Student: The target is elongation factor Tu from Alphaproteobacteria, possibly a single domain of it: MDDATVRVHARIHLLTTEDGGRSTPLAGGSSYRPNHNFFDADNREMAIGFVELPDHPIPPGETFDAEIIFLNLSDLGLEASPGLVWRIQEGPKLVGSGEMLAILS

The starting antibody Fv is: VH: QVQLQQSGPRLVRPSQTLSLTCAISGDSVSAKKVAWSWIRQSPSRGLEWLGRTHFRARWINDYAVSVKSRITVNPDTSRNQFTLQLNSVTPEDTALYYCARTLYSERAFDIWGQGTLVTVSS VL: QSALTQPASVSGSPGQSITISCTGTSSQLAFGNSVSWYQQHPDKAPKVLLYEVSKRPSGVSSRFSGSKSGNTASLTISGLQAEDQADYHCSSRATVDSFVFGGGTKLTVL

Predicted structure:
């Protein structure tokens, strides 16, 4: 029996607006549901993950830590592990990257 | 005792394709949580990461912006190796070429091939 | 795109400690734990000395240590020995799918 849900501690870096990232801060204090792309830039098969944002706005260019709940990494053939790095997108637009620091559950 | 053994020609003419092979022993090119890179070194540029291939449920290739239009890195699971192809070479591509492994957990190039000096000239 | 900045050369005497710096932009060092250091003797492939800023692989002497502050990482070699004479390179993940090296530092042991 697989538990497809995994919670990780991640470090997230948002691209600056100048580097093509968001034009406005993430609002904060809520769940953020970007496209999580663990493959190449042309990949359209995204992981489902809920980013628990800190309680303040997060401007483009910032790096912050957050917990993420991924629903179905195993369906993509993926195993969560420390050091795994991936693309964070809004639609097809690259807005940042994530790095797994620890696997919590 | 993972080892990387390189092979390929030492002289390539301008405008041709540079092709190198890195044979792997003691590990698999499709191993989880590792990546296989090509890196080159020249007096003018130092060490320069060119690209990698890695298996993460499927093959993923990542390339340096500086060579992205000309580079291909291909895994070969049947021979347990990976190759570099660099198209349309110029004398500025003259360098000592290395293959290297990265473990995801260490985020470093922990195993290197012996190096292949490639000269691009007429 | 730009190489991480290292001093071109450093020197020291046997028994001394020396430090080699590696400076990048904040985007080049955004993945703060991805700094690694390599030693390269003449005509040899680079060999990893440190990863994740300060961790040593098995077999690497405790005379090699690393740290990072802001956008600068440092390699310190204590108890300098003749065999430490080599080139030293830093590296970091520059983006989600790319890597960058420093320009290299030639260490001379006098």
């Amino acid at each position: 029996m697989d538990d497809a849900t995994v919670r990780v501690h991640a470090r997230i870096h948002l691209l600056t607006t100048e580097d093509g990232g968001r034009s406005t801060p993430l609002a904060g204090g809520s769940s953020y549901r970007p496209n999580h792309n663990f493959f190449d830039a042309d990949n359209r098969e995204m992981a489902i993950g809920f980013v628990e944002l800190p309680d303040h706005p997060i401007p483009p260019g910032e790096t912050f830590d957050a917990e993420i709940i991924f629903l179905n990494l195993s369906d993509l053939g993926l195993e969560a592990s420390p050091g795994l790095v991936w693309r964070i997108q809004e639609g097809p637009k690259l807005v940042g990257s994530g790095e797994m620091l620890a696997i919590l559950s | 005792q993972v080892q990387l053994q390189q092979s390929g020609p030492r002289l390539v003419r301008p405008s041709q394709t540079l092709s190198l092979t890195c044979a792997i022993s003691g590990d698999s090119v499709s191993a989880k949580k590792v990546a296989w890179s090509w890196i080159r070194q020249s007096p003018s540029r130092g060490l320069e990461w060119l690209g990698r291939t890695h298996f993460r449920a499927r093959w993923i290739n990542d390339y340096a912006v500086s060579v992205k239009s000309r580079i291909t890195v291909n895994p070969d699971t049947s021979r347990n190796q990976f190759t570099l192809q660099l198209n349309s070479v110029t004398p500025e591509d003259t360098a000592l070429y290395y293959c290297a492994r990265t473990l995801y957990s260490e985020r470093a190039f922990d195993i290197w091939g012996q190096g292949t000096l490639v000269t691009v000239s007429s | 795109q730009s190489a991480l900045t290292q001093p071109a050369s450093v020197s020291g005497s046997p028994g001394q400690s020396i430090t080699i710096s590696c400076t990048g932009t904040s985007s080049q060092l955004a993945f703060g734990n991805s700094v690694s250091w390599y030693q390269q003797h003449p005509d040899k492939a680079p060999k990893v000395l440190l990863y994740e800023v300060s961790k040593r692989p098995s077999g690497v002497s405790s005379r090699f240590s690393g740290s990072k502050s802001g956008n600068t990482a440092s390699l310190t070699i204590s108890g300098l020995q003749a065999e430490d004479q080599a080139d030293y390179h830093c590296s970091s993940r520059a983006t989600v799918d790319s890597f960058v090296f420093g320009g290299g530092t030639k260490l001379t042991v006098l």

What does the site look like?

Tutor: It combines hydrophobic residues, including Phe38, Phe39, Leu78, Leu84 and Val85, with charged ones such as Glu45, Glu79, Arg87 and Glu99. Every structure and binding outcome here is computed, not measured. Numbering runs sequentially along each chain; antibody residues are marked heavy or light, and unmarked residues are the target's.

Student: With the starting design as the current lead, what does light F31L do?

Tutor: Light Phe31 lies against Val85, Ser97 and Glu99. The mutant comes out about level in the prediction, so the lead stays. Leucine finds no lasting contact, and heavy Arg107 stops packing against Glu99, suggesting that this packing is dispensable.

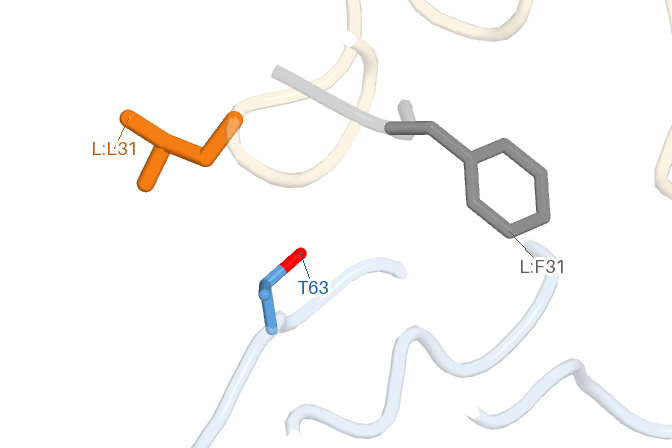
Light F31L is shown near Thr63, with the old side chain gray, the new one orange and target residues blue. In every panel, a dashed line is a polar contact in that particular model; only those that persist from model to model count as bonds in the text.

Student: What about heavy R56Y with light R93K?

Tutor: Heavy Arg56 hydrogen-bonds to the backbone of Phe38 and Val85 and nestles among Phe38, Leu78 and Leu84; light Arg93 touches Val85. The pair comes out far behind in the prediction, with no reliable placement. Tyrosine may be unable to replace arginine's hydrogen bonds, though neither mutation is isolated.

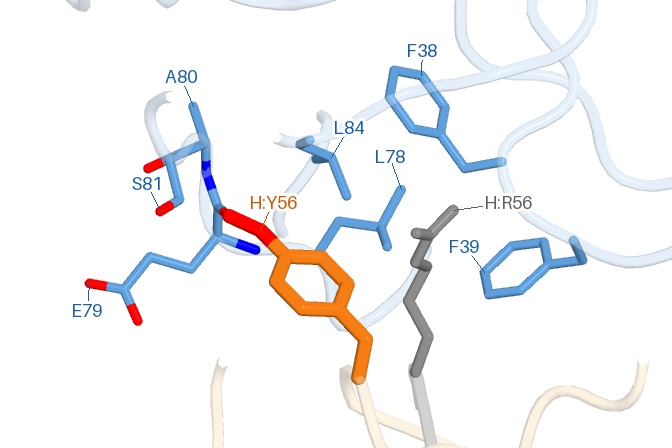
Heavy R56Y is shown with Phe38, Leu78 and Leu84.

Student: And heavy A57I and R58K with light F31N?

Tutor: In CDR-H2, heavy Ala57 meets Phe39 and Gly77, while heavy Arg58 rests on Phe39 and pairs with Glu45. Light Phe31 covers Val85, Ser97 and Glu99. The prediction puts this mutant far behind, and its pose is uncertain. Branched isoleucine might crowd the loop, but any of the three could contribute.

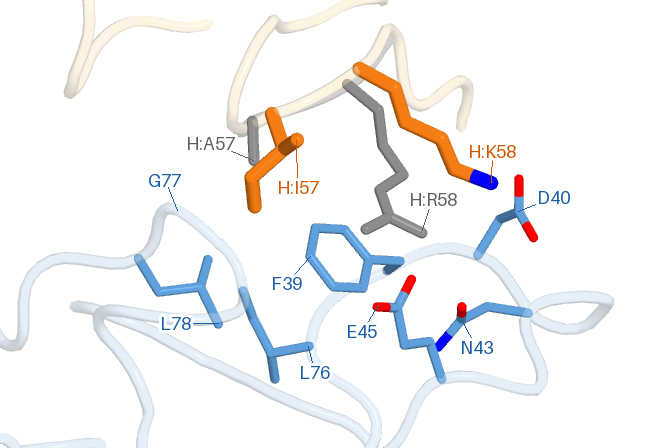
Heavy A57I and R58K appear beside Phe39, Glu45 and Gly77.

Student: How does light F31H fare?

Tutor: It replaces that same ring over Val85, Ser97 and Glu99, and roughly ties with the current lead, which is kept. Histidine hydrogen-bonds to Ser97, perhaps offsetting lost packing, though the leucine result suggests this position simply demands little.

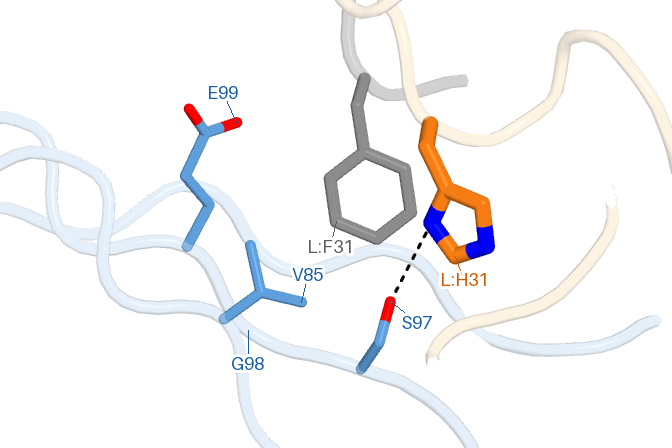
Light F31H is drawn with Val85, Ser97 and Glu99.

Student: What does light A30L change?

Tutor: Light Ala30, in CDR-L1, touches His13. The prediction is essentially unchanged, and alanine stays. Leucine touches the same histidine, so its extra bulk apparently adds nothing useful.

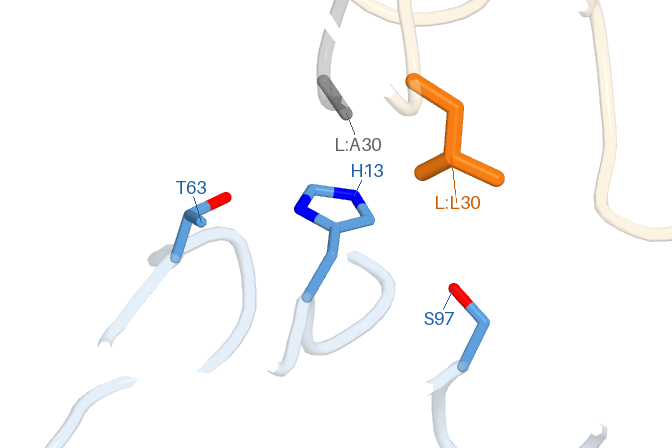
Light A30L appears with His13, Thr63 and Ser97.

Student: What happens with heavy R56N plus light F31L and V96A?

Tutor: Heavy Arg56 bonds to the target backbone, light Phe31 covers Val85, and light Val96 sits against Val85, Trp86, Arg87 and Ser97. The mutant falls far behind, without a dependable pose. Light F31L is neutral alone, so suspicion falls on asparagine's shorter reach or alanine's smaller packing surface.

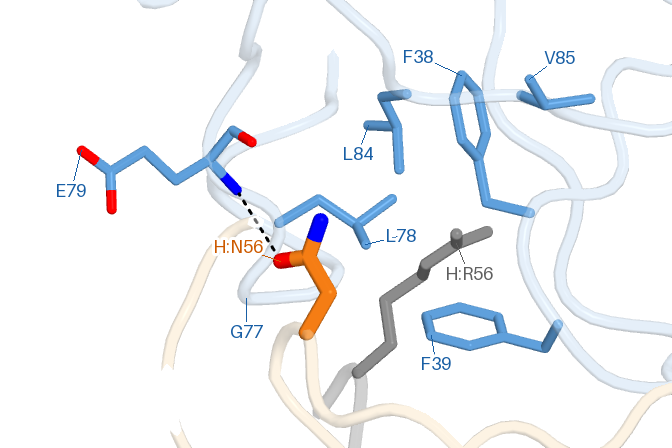
Heavy R56N is shown with Phe38, Leu84 and Val85.

Student: Suppose heavy R58V comes with light A30Q?

Tutor: Heavy Arg58 contacts Phe39 and Glu45, and light Ala30 contacts His13. This mutant comes out behind. Valine keeps Phe39 and glutamine keeps His13, but the Glu45 salt bridge disappears, and light Val96 loses Trp86. The missing charge pair is a plausible cause, though not an isolated one.

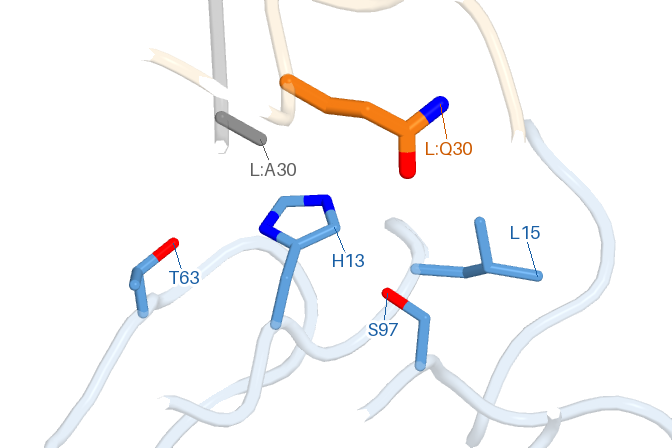
Light A30Q appears with His13, Leu15 and Thr63.

Student: And heavy A57Y with light D97A?

Tutor: Heavy Ala57 lies against Phe39 and Gly77, and light Asp97 forms a salt bridge with Arg87. The prediction leaves this pair far behind and cannot place it with confidence. Tyrosine may be too bulky, and alanine cannot pair with Arg87; either could matter.

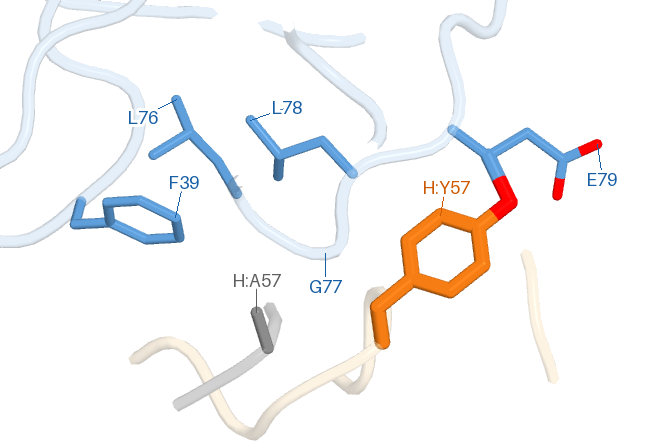
Heavy A57Y is drawn beside Phe39 and Gly77.

Student: What about heavy S105D and R107Y with light R93P?

Tutor: In CDR-H3, heavy Ser105 grazes Pro82 and heavy Arg107 pairs with Glu99; light Arg93 touches Val85. The mutant comes out behind in the prediction. Aspartate meets Gly83, tyrosine only brushes Val85, and proline holds no contact. The Glu99 bridge is gone, but proline could also distort its loop, so the cause is unclear.

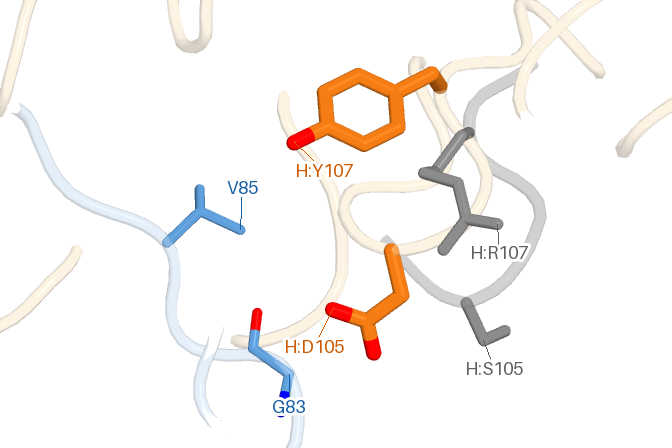
Heavy R107Y and S105D appear with Gly83 and Val85.

Student: What does light R93V do alone?

Tutor: It replaces the CDR-L3 arginine resting on Val85, and finishes about even, leaving the lead unchanged. Valine makes no persistent contact, and heavy Arg107 loses its packing against Glu99. Neither contact seems essential.

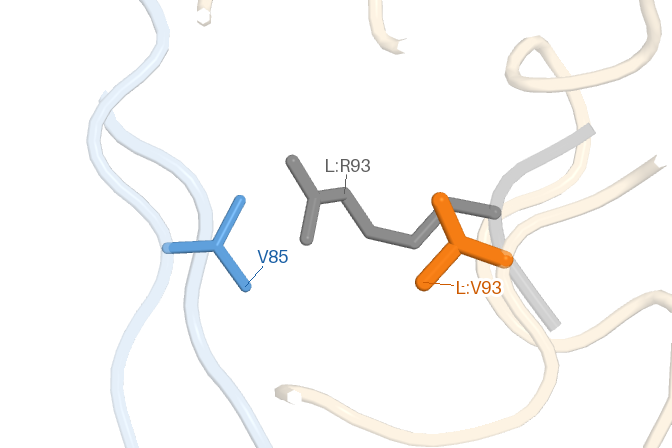
Light R93V is shown near Val85.

Student: And heavy K33L and A57K with light R93G?

Tutor: Heavy Lys33 touches Ser81, heavy Ala57 meets Phe39 and Gly77, and light Arg93 meets Val85. This combination lands behind. Leucine contacts Ser81 and Leu84, glycine holds nothing, and the new lysine reaches Phe39, Leu76 and Glu45. Heavy Arg58 switches its salt bridge from Glu45 to Asp40, while heavy Arg56 gains Phe39 but loses Leu84 and Val85. That rearrangement may cost more than the new contacts provide.

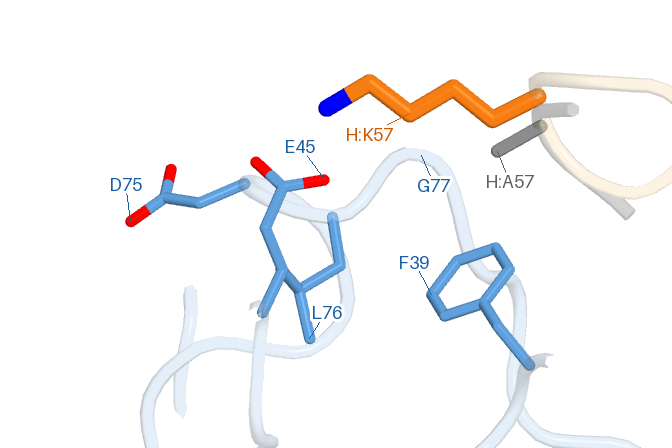
Heavy A57K appears with Phe39, Glu45 and Leu76.

Student: How about heavy K32E and A57L with light R93Y?

Tutor: Heavy Lys32 skims Glu79, heavy Ala57 adjoins Phe39 and Gly77, and light Arg93 touches Val85. The mutant comes out far behind, with no trustworthy pose. Glutamate might repel Glu79, and once again a larger residue at heavy 57 accompanies a loss.

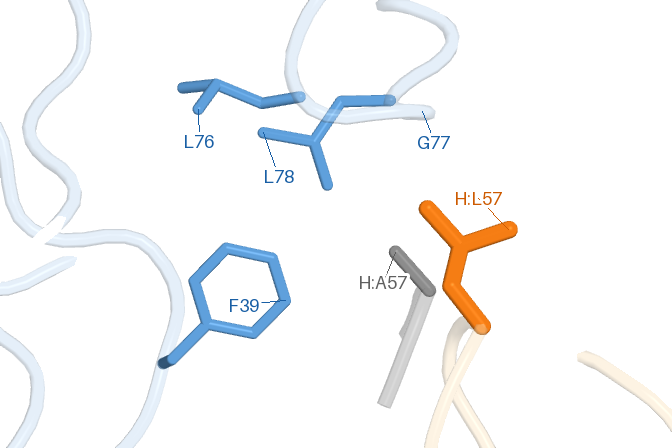
Heavy A57L is drawn with Phe39, Leu76 and Gly77.

Student: What does heavy I60W do?

Tutor: Heavy Ile60 leans on Phe39 and Asp40. This single mutation puts the design far behind in the prediction. No pose is reliable, but tryptophan is probably too large for the space beside Phe39.

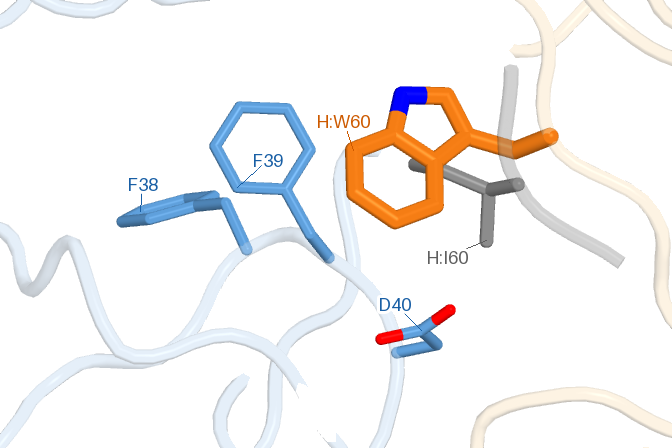
Heavy I60W is shown with Phe38, Phe39 and Asp40.

Student: And heavy K33F and I60L with light A30R?

Tutor: Heavy Lys33 touches Ser81, heavy Ile60 touches Phe39 and Asp40, and light Ala30 touches His13. The mutant comes out ahead in the prediction and becomes the current lead. Phenylalanine spans Glu79 and Ser81, leucine keeps only Phe39, and arginine lies against His13. The ring's broader packing may help, but this mutant cannot apportion the credit.

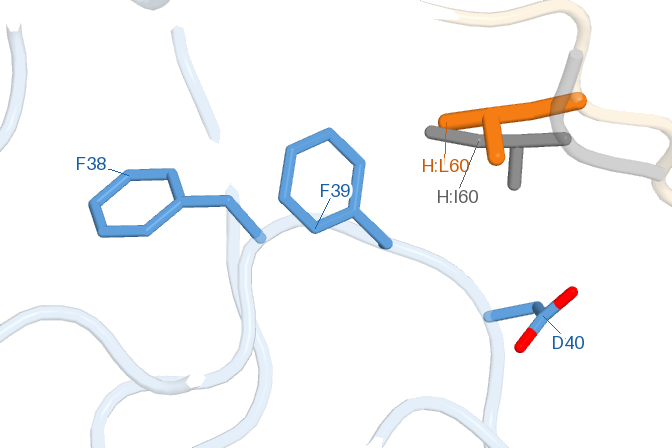
Heavy I60L appears beside Phe38, Phe39 and Asp40.

Student: From there, what about heavy F33K with heavy R107S?

Tutor: Heavy Phe33 covers Glu79 and Ser81, and heavy Arg107 pairs with Glu99. The prediction places this pair ahead, so it takes over as the current lead. Lysine forms a salt bridge with Glu79 and touches Ser81, serine has no stable contact, and heavy Arg56 loses its hydrogen bond to Val85. The contacts alone do not explain the gain.

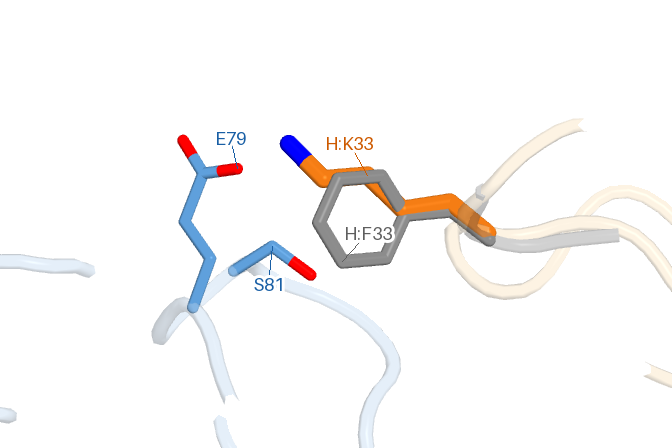
Heavy F33K is shown with Glu79 and Ser81.

Student: How do heavy K33Q and R58N fare with light R30T?

Tutor: Heavy Lys33 pairs with Glu79, heavy Arg58 pairs with Glu45 over Phe39, and light Arg30 makes a backbone hydrogen bond to His13. The mutant drops far behind. Glutamine merely grazes Ser81, asparagine Phe39, and threonine His13 and Thr63. Heavy Arg56 regains its Val85 bond, but loosening three patches at once probably outweighs that.

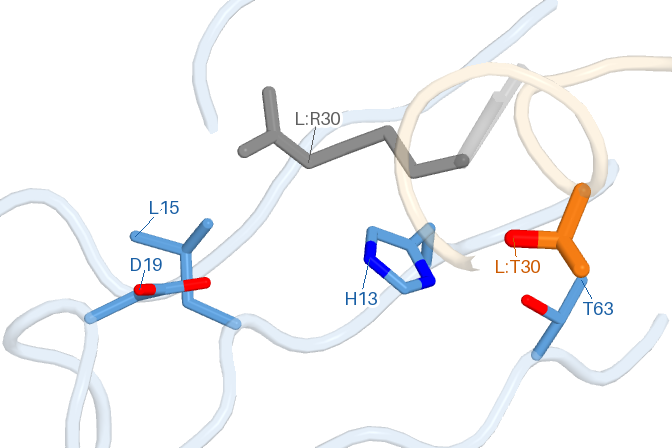
Light R30T appears with His13, Asp19 and Thr63.

Student: What about heavy K33F by itself?

Tutor: In the current lead, heavy Lys33 contacts Glu79 and Ser81. The mutant comes out ahead and is carried forward. Phenylalanine lies across both residues, and light Arg30 gains a salt bridge with Asp19. A broad ring seems to suit this spot better than a charge pair. This design also differs from the earlier lead carrying heavy Phe33 only by heavy R107S, so that mutation helps in this background.

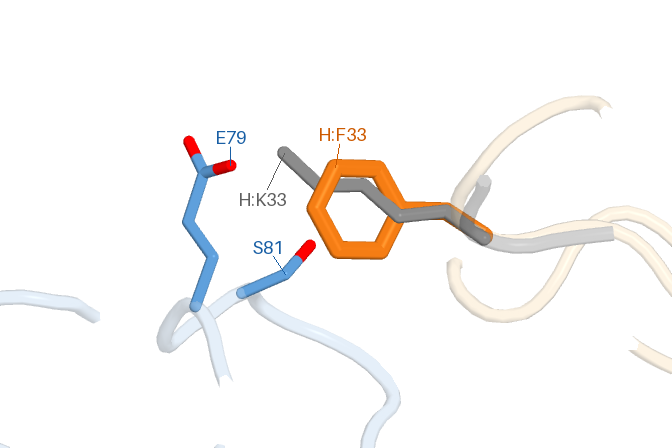
Heavy K33F is drawn with Glu79 and Ser81.

Student: And heavy K32A with heavy R56G?

Tutor: Heavy Lys32 now pairs with Glu79, while heavy Arg56 bonds to the Phe38 backbone and lies against Leu78 and Leu84. The pair comes out far behind in the prediction, its placement unresolved. Removing both long, positive side chains probably strips away those anchors, although their shares cannot be separated.

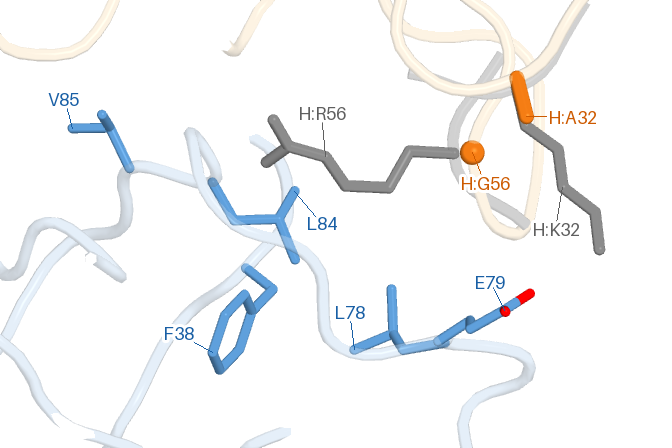
Heavy R56G and K32A appear with Phe38, Leu78, Glu79 and Leu84.

Student: Which design ranks best overall?

Tutor: The one carrying heavy K33F, I60L and R107S with light A30R. It comes out far ahead of the start in the prediction, with a confidently modelled interface. Its sequence is: VH: QVQLQQSGPRLVRPSQTLSLTCAISGDSVSAKFVAWSWIRQSPSRGLEWLGRTHFRARWLNDYAVSVKSRITVNPDTSRNQFTLQLNSVTPEDTALYYCARTLYSESAFDIWGQGTLVTVSS VL: QSALTQPASVSGSPGQSITISCTGTSSQLRFGNSVSWYQQHPDKAPKVLLYEVSKRPSGVSSRFSGSKSGNTASLTISGLQAEDQADYHCSSRATVDSFVFGGGTKLTVL

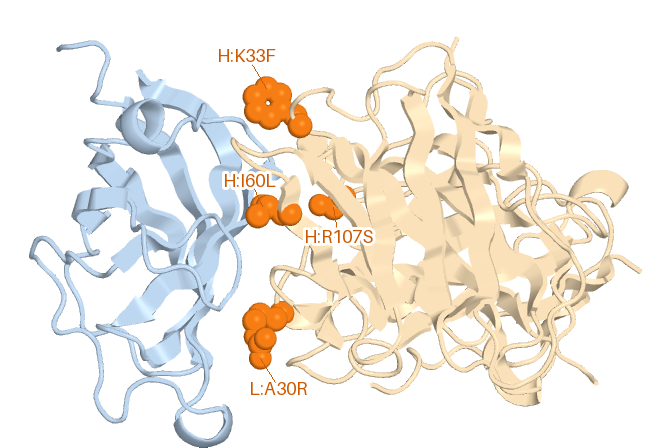
The whole complex shows the target in pale blue and the antibody in pale orange, with side chains that differ from the start as orange spheres.

Student: So what does this target want from a binder?

Tutor: The predictions favor a CDR-H2 with heavy Arg56 reaching the Phe38 backbone and heavy Arg58 pairing with Glu45, plus a small heavy Ala57 and a medium aliphatic residue at heavy 60 against Phe39. They also favor heavy Lys32 beside Glu79, phenylalanine at heavy 33, and serine over arginine at heavy 107. Light Val96 supplies hydrophobic packing, while light Asp97 and light Arg30 pair with Arg87 and Asp19. Light 30, 31 and 93 tolerate the single mutations tried.

The predictions argue against tryptophan at heavy 60. They also disfavor enlarging heavy 57 or replacing heavy Arg56 or Arg58, though that evidence comes only from combined mutations.